A lone tryptophan sat in a loop of methionine adenosyltransferase from the spotted fever group, beside a helix rich in acidic side chains. This surface was the site for a designed nanobody (VHH). Nothing was measured at the bench; all structures and effects described here were computed predictions.

Target sequence: MVFGYACNETDSFMPAPIYYAHLLMTRQVYLRKQNILSWLRPDAQSQVTLRYENNKPIAIDTVVLSTQHHPAIQQKDLIEAVMEEIIKQALPSNLLHKDTKYLINPTGRFL

Starting nanobody: QVQLVESGGGLVQPGGSLRLSCAASGFNFKTSSVNWVRQPPGKGLEWVSGISGVLGDEVYADSVEGRFTIIRDNDKKMVYLQMTSLKTEDTAVYYCAKDVPYPNGYDGYGFTHEGQGTQVTVSS

A model of the two together, with the target as the first chain:
Amino acid sequence: MVFGYACNETDSFMPAPIYYAHLLMTRQVYLRKQNILSWLRPDAQSQVTLRYENNKPIAIDTVVLSTQHHPAIQQKDLIEAVMEEIIKQALPSNLLHKDTKYLINPTGRFL
Amino acid sequence: QVQLVESGGGLVQPGGSLRLSCAASGFNFKTSSVNWVRQPPGKGLEWVSGISGVLGDEVYADSVEGRFTIIRDNDKKMVYLQMTSLKTEDTAVYYCAKDVPYPNGYDGYGFTHEGQGTQVTVSS
């Protein structure tokens, strides 16, 4: 069995970008199924891009999150709630830098 | 920092009415569900009612349906619990809370508030 240097990126032994994308989607499912953010709908996807030094993740460069939602939520409220309740809660704060880019439903509404 | 501060409790007789207030801050109030939970003397927490963000859907425990009304005011960041036809078994400390799973059955998960609650006592 070979783990290489990537074995230490996360507790799950997944490559770090995939692991963090999974955490975002797990959080979206939890908030939706438990009626905490009841306007979330099932279709969602995410992507996380990392900056590495010495084969260790040192920063999250970009977070893309697209989520289906009820038509009644306004886009500005959706973006704020996704940022505060999904992204900041699911991702390690020490990797979220002032220069981290966030793209939330970047192509617009997702009904 | 999430804060939910309860007020409006008191002593009432059976059949009486009381309105509880919850002042919320530190989170996106209008998009989040807010709930009332209560702790009767010597018992664990039980879920009472919830109101969803955005859609405003109201849900009630069977024991209070038809007697209690949950109300949200997004402009004031307030949630209320209008209680009527009060019974001695409604005696409890009442808390408002964010991140409480419902209607899938409340068992204490997601109870993350730090408020002291407000005491409601129903007795002759």

Numbering ran sequentially along each chain, not by an antibody scheme. Initially, binder Val54 lay against target Trp39, binder Ser33 and Tyr102 formed backbone hydrogen bonds with target Ile36 and Gln34, and binder Lys30 and Lys98 formed salt bridges with target Asp77 and Glu85. Each nanobody variant was made from and compared with the working design, the best up to that point.

Replacing serine 52 with phenylalanine and aspartate 99 with serine was predicted to impair binding severely. Binder Ser52 had grazed target Ser38, while binder Asp99 had rested on target Ile36, close to the like charge of Glu85. Despite removing that possible repulsion, the variant could not be placed reliably, perhaps because the phenyl ring lacked room.

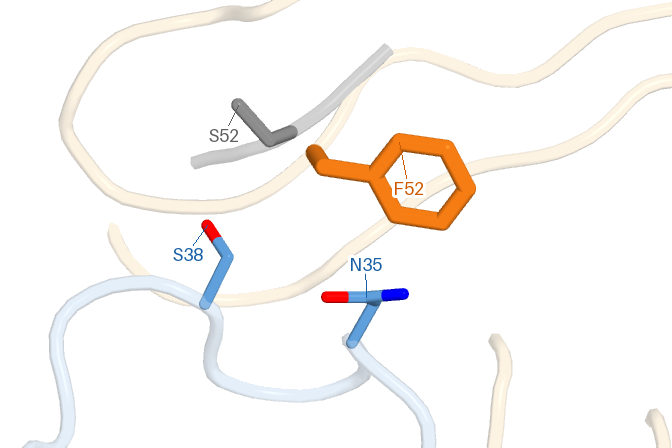
Serine 52 to phenylalanine is laid onto the earlier pose, with the old side chain gray, the new one orange, and target Asn35 and Ser38 blue. In every panel, a dashed line is a polar contact in that particular model; a bond that most other predictions lack is treated as absent in the text.

With valine 54 to phenylalanine, tyrosine 102 to glutamine, proline 103 to leucine and asparagine 104 to tyrosine, the modelled interface deteriorated sharply. No dependable arrangement emerged. The valine's fit against target Trp39, Ala72 and Ile73 may have been lost, or the binder loop pairing with target Gln34 reshaped.

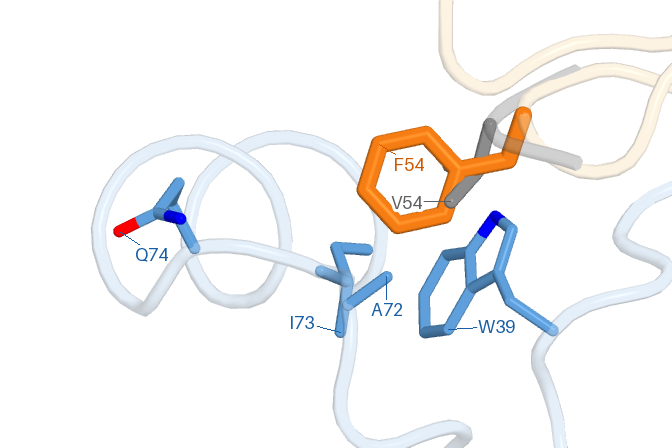
Valine 54 to phenylalanine is shown with target Trp39, Ala72 and Ile73.

Threonine 31 to valine, valine 34 to leucine, serine 52 to threonine and proline 101 to alanine were together predicted to impair binding. The nanobody shifted: its residue 31 left target Trp39 and Asp77 for Glu80, Ala81 and Glu84, and its residue 101 left target Gln34 for Gln89.

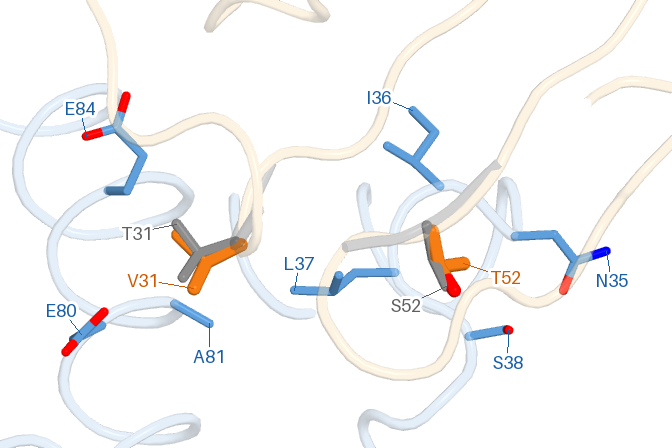
Threonine 31 to valine and serine 52 to threonine appear near target Leu37 and Glu80, with the old binder laid onto the new pose.

Serine 32 to tyrosine with tyrosine 102 to methionine was predicted to improve binding, and this variant became the working design. Where the serine had hardly reached the target, the new tyrosine lay against target Leu37 and Glu85 and hydrogen-bonded to the latter. A ring tipped with a hydroxyl plausibly suited this partly hydrophobic, partly acidic patch. Binder Met102 kept the backbone bond to target Gln34 but not that to Asn35. Elsewhere, binder Asn28 gained a hydrogen bond to target Asp77, while binder Lys30, Thr31 and Asp99 lost some packing.

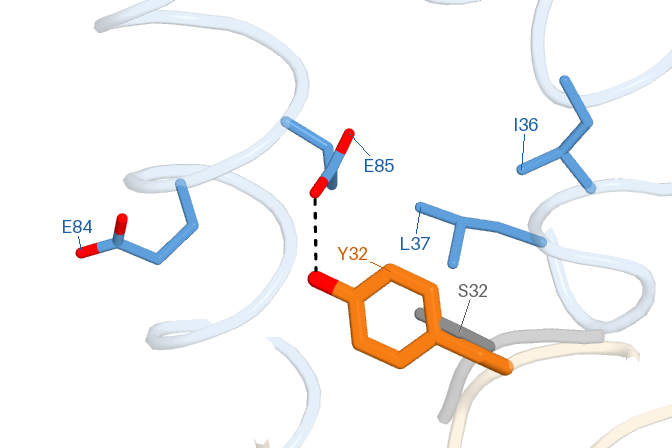
Serine 32 to tyrosine is shown with target Leu37 and Glu85.

After serine 52 to threonine and valine 54 to tyrosine, the modelled interface deteriorated. The threonine met target Ser38, and the tyrosine hydrogen-bonded to target Asp77 and the Gln74 backbone but gave up Trp39. The new polar bonds apparently did not repay that hydrophobic contact.

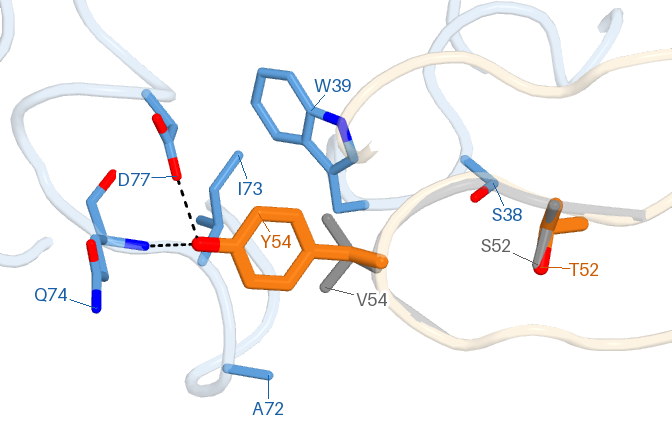
Valine 54 to tyrosine and serine 52 to threonine appear with target Ser38, Trp39 and Asp77.

Tyrosine 32 to asparagine, serine 33 to arginine and glycine 53 to arginine were predicted to impair binding greatly, leaving no credible complex. The serine and glycine had hydrogen-bonded to the target loop at Asn35, Ile36 and Ser38, an approach probably too close for arginines.

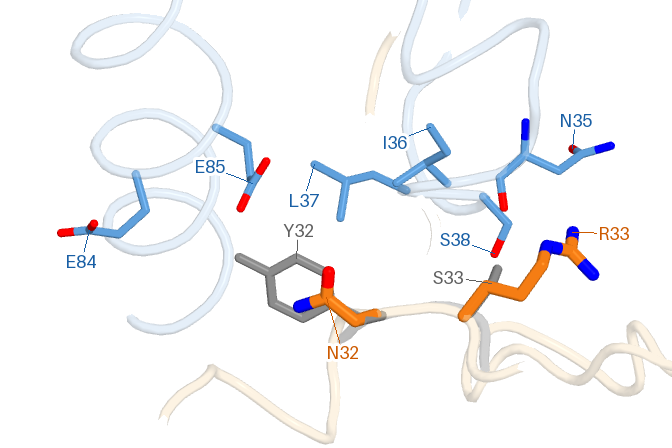
Serine 33 to arginine and tyrosine 32 to asparagine are laid onto the earlier pose near target Ile36 and Glu85.

The modelled interface deteriorated markedly with threonine 31 to serine, serine 52 to glutamate, leucine 55 to isoleucine and aspartate 99 to serine. The threonine had touched target Asp77 and the leucine target His70, but the variant's position was too uncertain to identify a cause.

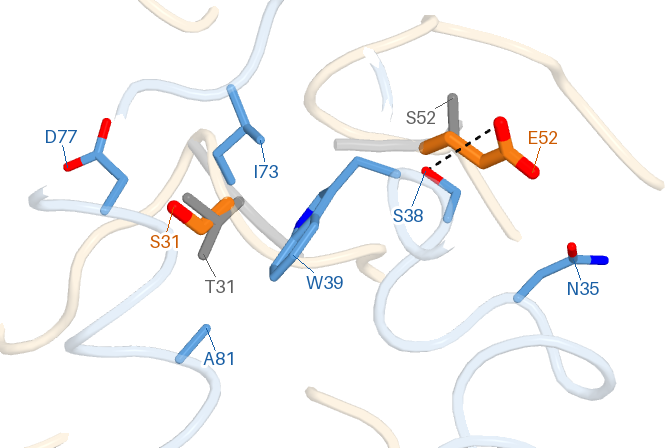
Threonine 31 to serine and serine 52 to glutamate appear with target Ser38, Trp39 and Asp77.

Combining threonine 31 to phenylalanine, tyrosine 32 to serine, serine 33 to alanine and lysine 98 to arginine was predicted to impair binding heavily. No clear binding mode remained. Side chains that had hydrogen-bonded to target Glu85 and Asn35 were gone, and the phenylalanine may have crowded target Asp77.

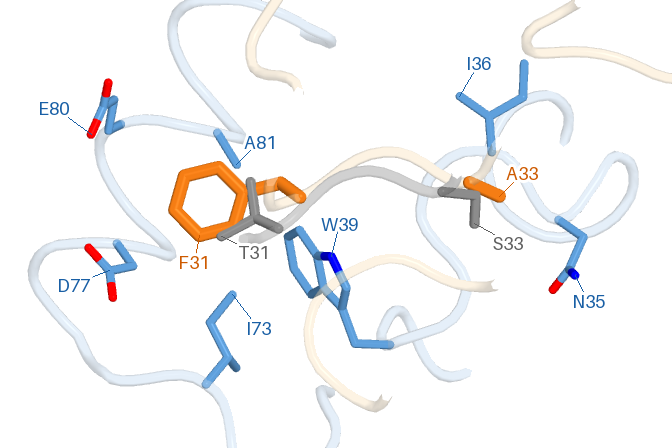
Threonine 31 to phenylalanine and serine 33 to alanine appear with target Asn35, Trp39 and Asp77.

With tyrosine 32 to methionine and valine 54 to leucine, the modelled interface deteriorated. The methionine still lay against target Leu37 and Glu85 but lacked the hydrogen bond, suggesting that the hydroxyl mattered. The leucine added contact with target His70, whereas binder Met102 lost target Asn35.

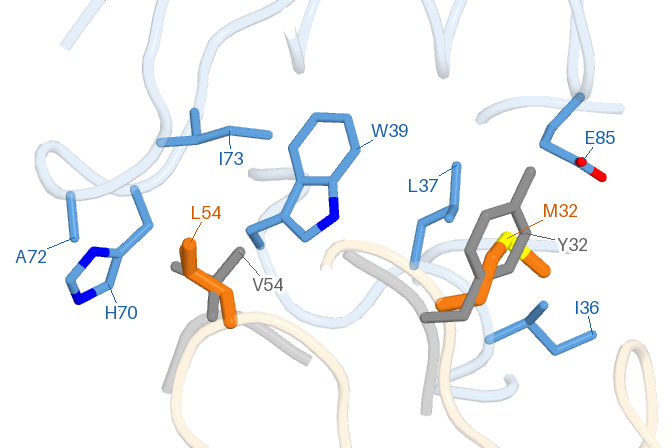
Valine 54 to leucine and tyrosine 32 to methionine appear with target Trp39, His70 and Glu85.

Asparagine 28 to aspartate plus glycine 53 to glutamine was predicted to impair binding severely, and the nanobody found no settled position. The asparagine had hydrogen-bonded to target Asp77 and Glu80, which would probably repel an aspartate. The glutamine also added bulk beside target Ser38.

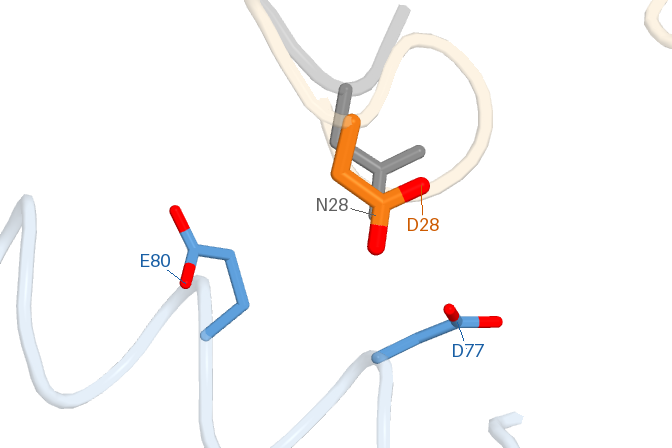
Asparagine 28 to aspartate is shown with target Asp77 and Glu80.

The modelled interface deteriorated in a variant carrying valine 34 to leucine, serine 52 to threonine, leucine 55 to glutamate and proline 101 to alanine. The contacts did not explain this: the glutamate gained a salt bridge to target Arg41 and a hydrogen bond to Ser38, and the alanine retained target Gln34.

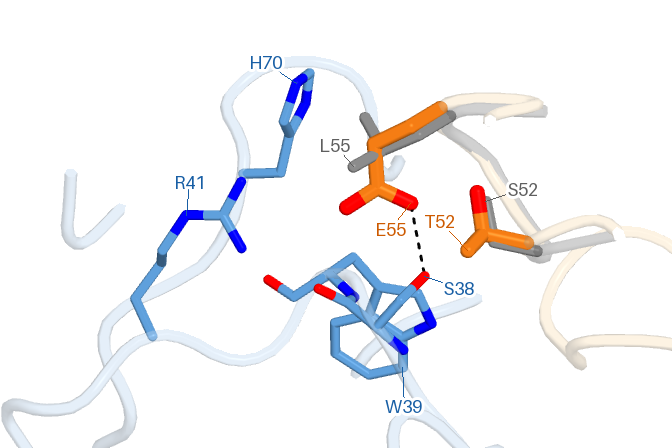
Leucine 55 to glutamate and serine 52 to threonine appear with target Ser38, Arg41 and His70.

Threonine 31 to valine, tyrosine 32 to serine and leucine 55 to glutamate were predicted to impair binding strongly. The serine only brushed target Leu37 and Glu85, and binder Met102 lost its backbone bond to target Gln34. These losses likely outweighed the glutamate's hydrogen bond to target Ser38.

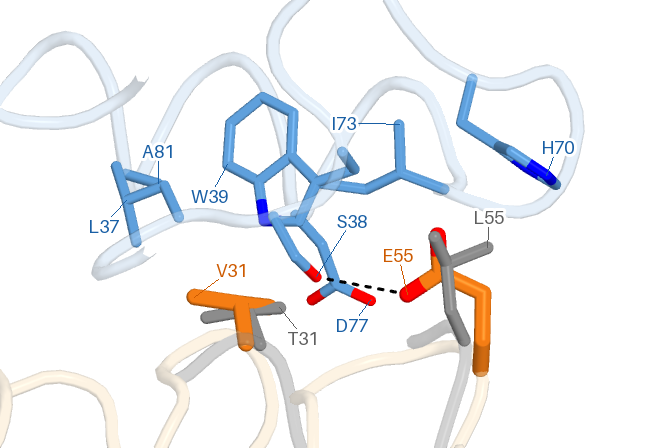
Threonine 31 to valine and leucine 55 to glutamate appear with target Ser38, His70 and Asp77.

Under glycine 53 to threonine, leucine 55 to lysine, aspartate 99 to phenylalanine and methionine 102 to leucine, the modelled interface deteriorated drastically. Without a trustworthy structure, crowding at target Ser38 and repulsion between the lysine and target Arg41 remained conjectures.

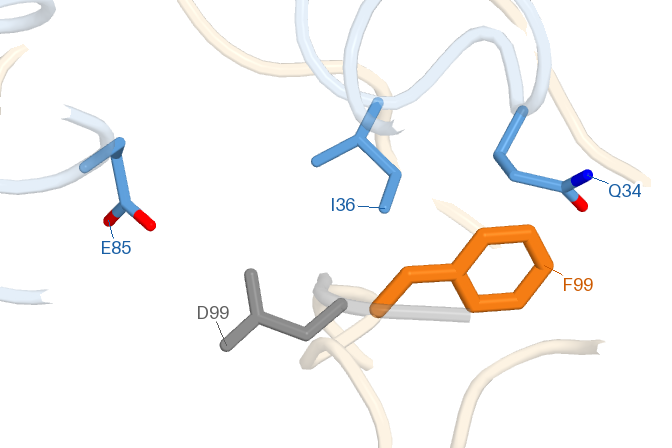
Aspartate 99 to phenylalanine is shown with target Gln34, Ile36 and Glu85.

Lysine 30 to arginine with serine 52 to phenylalanine was predicted to impair binding greatly, again without a reliable placement. Arginine preserved the charge that had paired with target Asp77, making the ring beside target Ser38 the likelier cause.

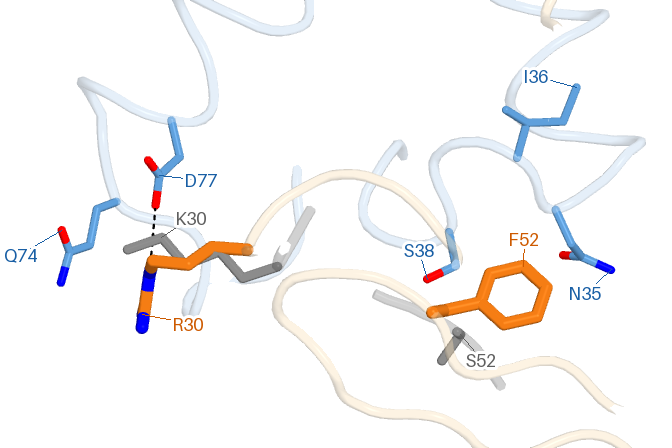
Serine 52 to phenylalanine and lysine 30 to arginine appear with target Ser38 and Asp77.

With threonine 31 to valine, valine 54 to isoleucine and glycine 108 to valine, the modelled interface improved, and all three replacements entered the working design. Contact partners were unchanged and offered no clear explanation. Binder Val31 kept the backbone bond to target Trp39, and binder Val108 made no lasting target contact. The isoleucine may have filled the space at target Trp39, Ala72 and Ile73 more fully while keeping valine's branching near the backbone.

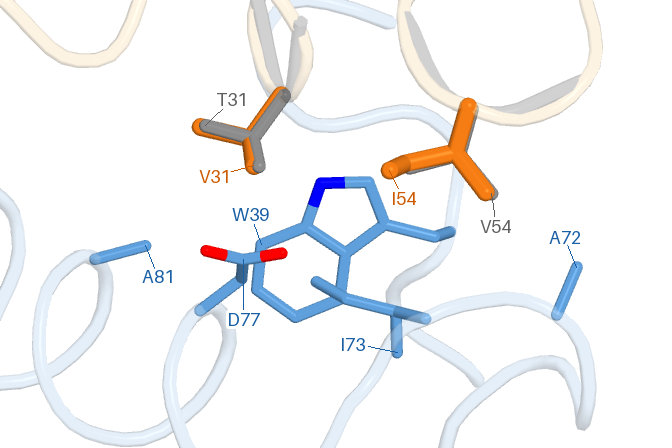
Threonine 31 to valine and valine 54 to isoleucine appear with target Trp39, Ile73 and Asp77.

Valine 31 to threonine, tyrosine 32 to serine, isoleucine 54 to valine and tyrosine 109 to aspartate were predicted to impair binding. The clearest loss was the hold of binder Tyr32 on target Leu37 and Glu85. Binder residue 109 had no steady partner on the target before or after.

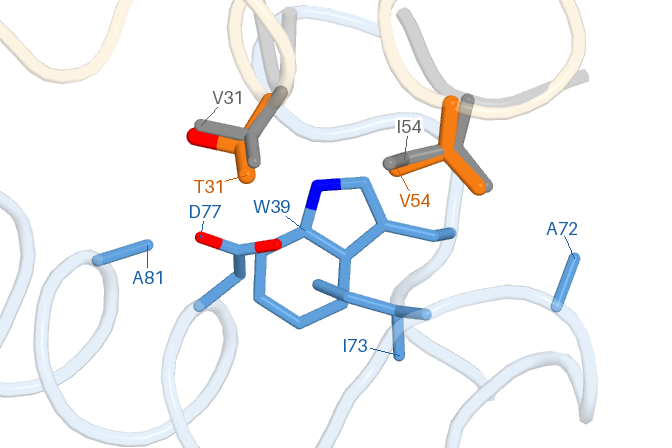
Valine 31 to threonine and isoleucine 54 to valine appear with target Trp39, Ile73 and Asp77.

The modelled interface deteriorated after valine 34 to methionine, glycine 53 to alanine, isoleucine 54 to valine and leucine 55 to glutamate. The alanine kept the backbone bond to target Ser38 and the glutamate paired with target Arg41. Binder residue 54, however, exchanged target Ala72 and Ile73 for His70, possibly a poorer hydrophobic fit.

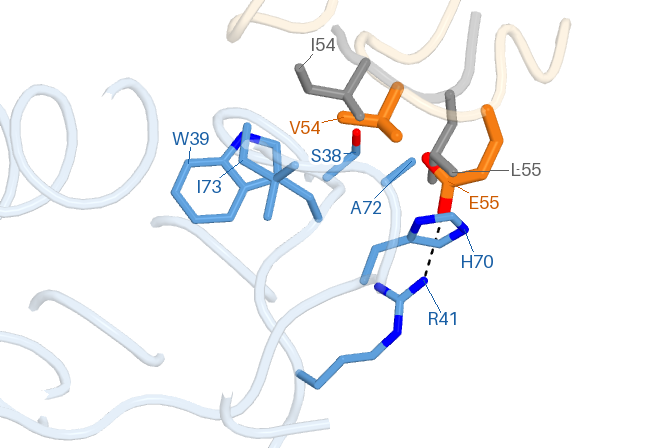
Isoleucine 54 to valine and leucine 55 to glutamate appear with target Trp39, Arg41 and His70.

Serine 52 to threonine, leucine 55 to glutamate, lysine 98 to arginine and tyrosine 109 to glutamate were predicted to improve binding and were retained. The threonine settled against target Ser38, and binder Glu55 added a salt bridge to target Arg41 and a hydrogen bond to His70, neither possible for leucine. The arginine preserved the bridge to target Glu85, while binder Glu109 made no persistent target contact. Binder Thr52 and Glu55 had also appeared in poorer variants, so their value seemingly depended on the accompanying replacements.

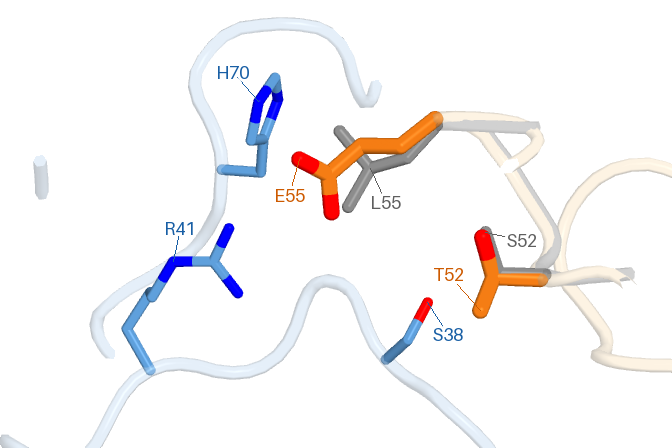
Leucine 55 to glutamate and serine 52 to threonine are shown with target Ser38, Arg41 and His70.

This working design was the best overall, with a confidently modelled interface and predicted binding far better than at the start.

Final nanobody: QVQLVESGGGLVQPGGSLRLSCAASGFNFKVYSVNWVRQPPGKGLEWVSGITGIEGDEVYADSVEGRFTIIRDNDKKMVYLQMTSLKTEDTAVYYCARDVPMPNGYDVEGFTHEGQGTQVTVSS

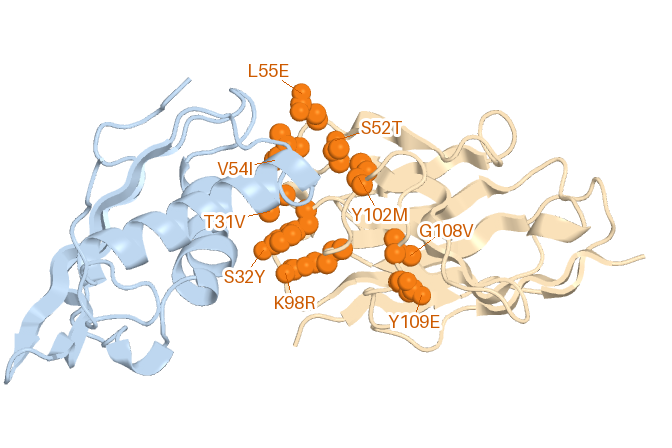
The whole final complex shows the target in pale blue, the binder in pale orange, and side chains differing from the start as orange spheres.

Because replacements always came in groups, preferences at single positions were inferred. The predictions favored tyrosine at binder position 32, spanning target Leu37 and Glu85, and a compact, branched hydrophobic residue such as isoleucine at 54, against target Trp39, Ala72 and Ile73. The target's acidic helix was best met by a neutral hydrogen-bond donor at binder position 28 and positive charges at 30 and 98. Along target Gln34 to Trp39, the predictions favored backbone hydrogen bonds from binder positions 31, 33, 53 and 102, with small side chains at 33 and 52, glycine at 53 and proline at 101. Binder Glu55 suited target Arg41 and His70 when these features were intact.

The predictions argued against bulk at binder positions 33, 52 and 53, aromatic rings at 31 or 54, an acid at 28, and the loss of Tyr32. Every variant that removed binder Asp99 also fared far worse, despite its like-charged neighbor on the target.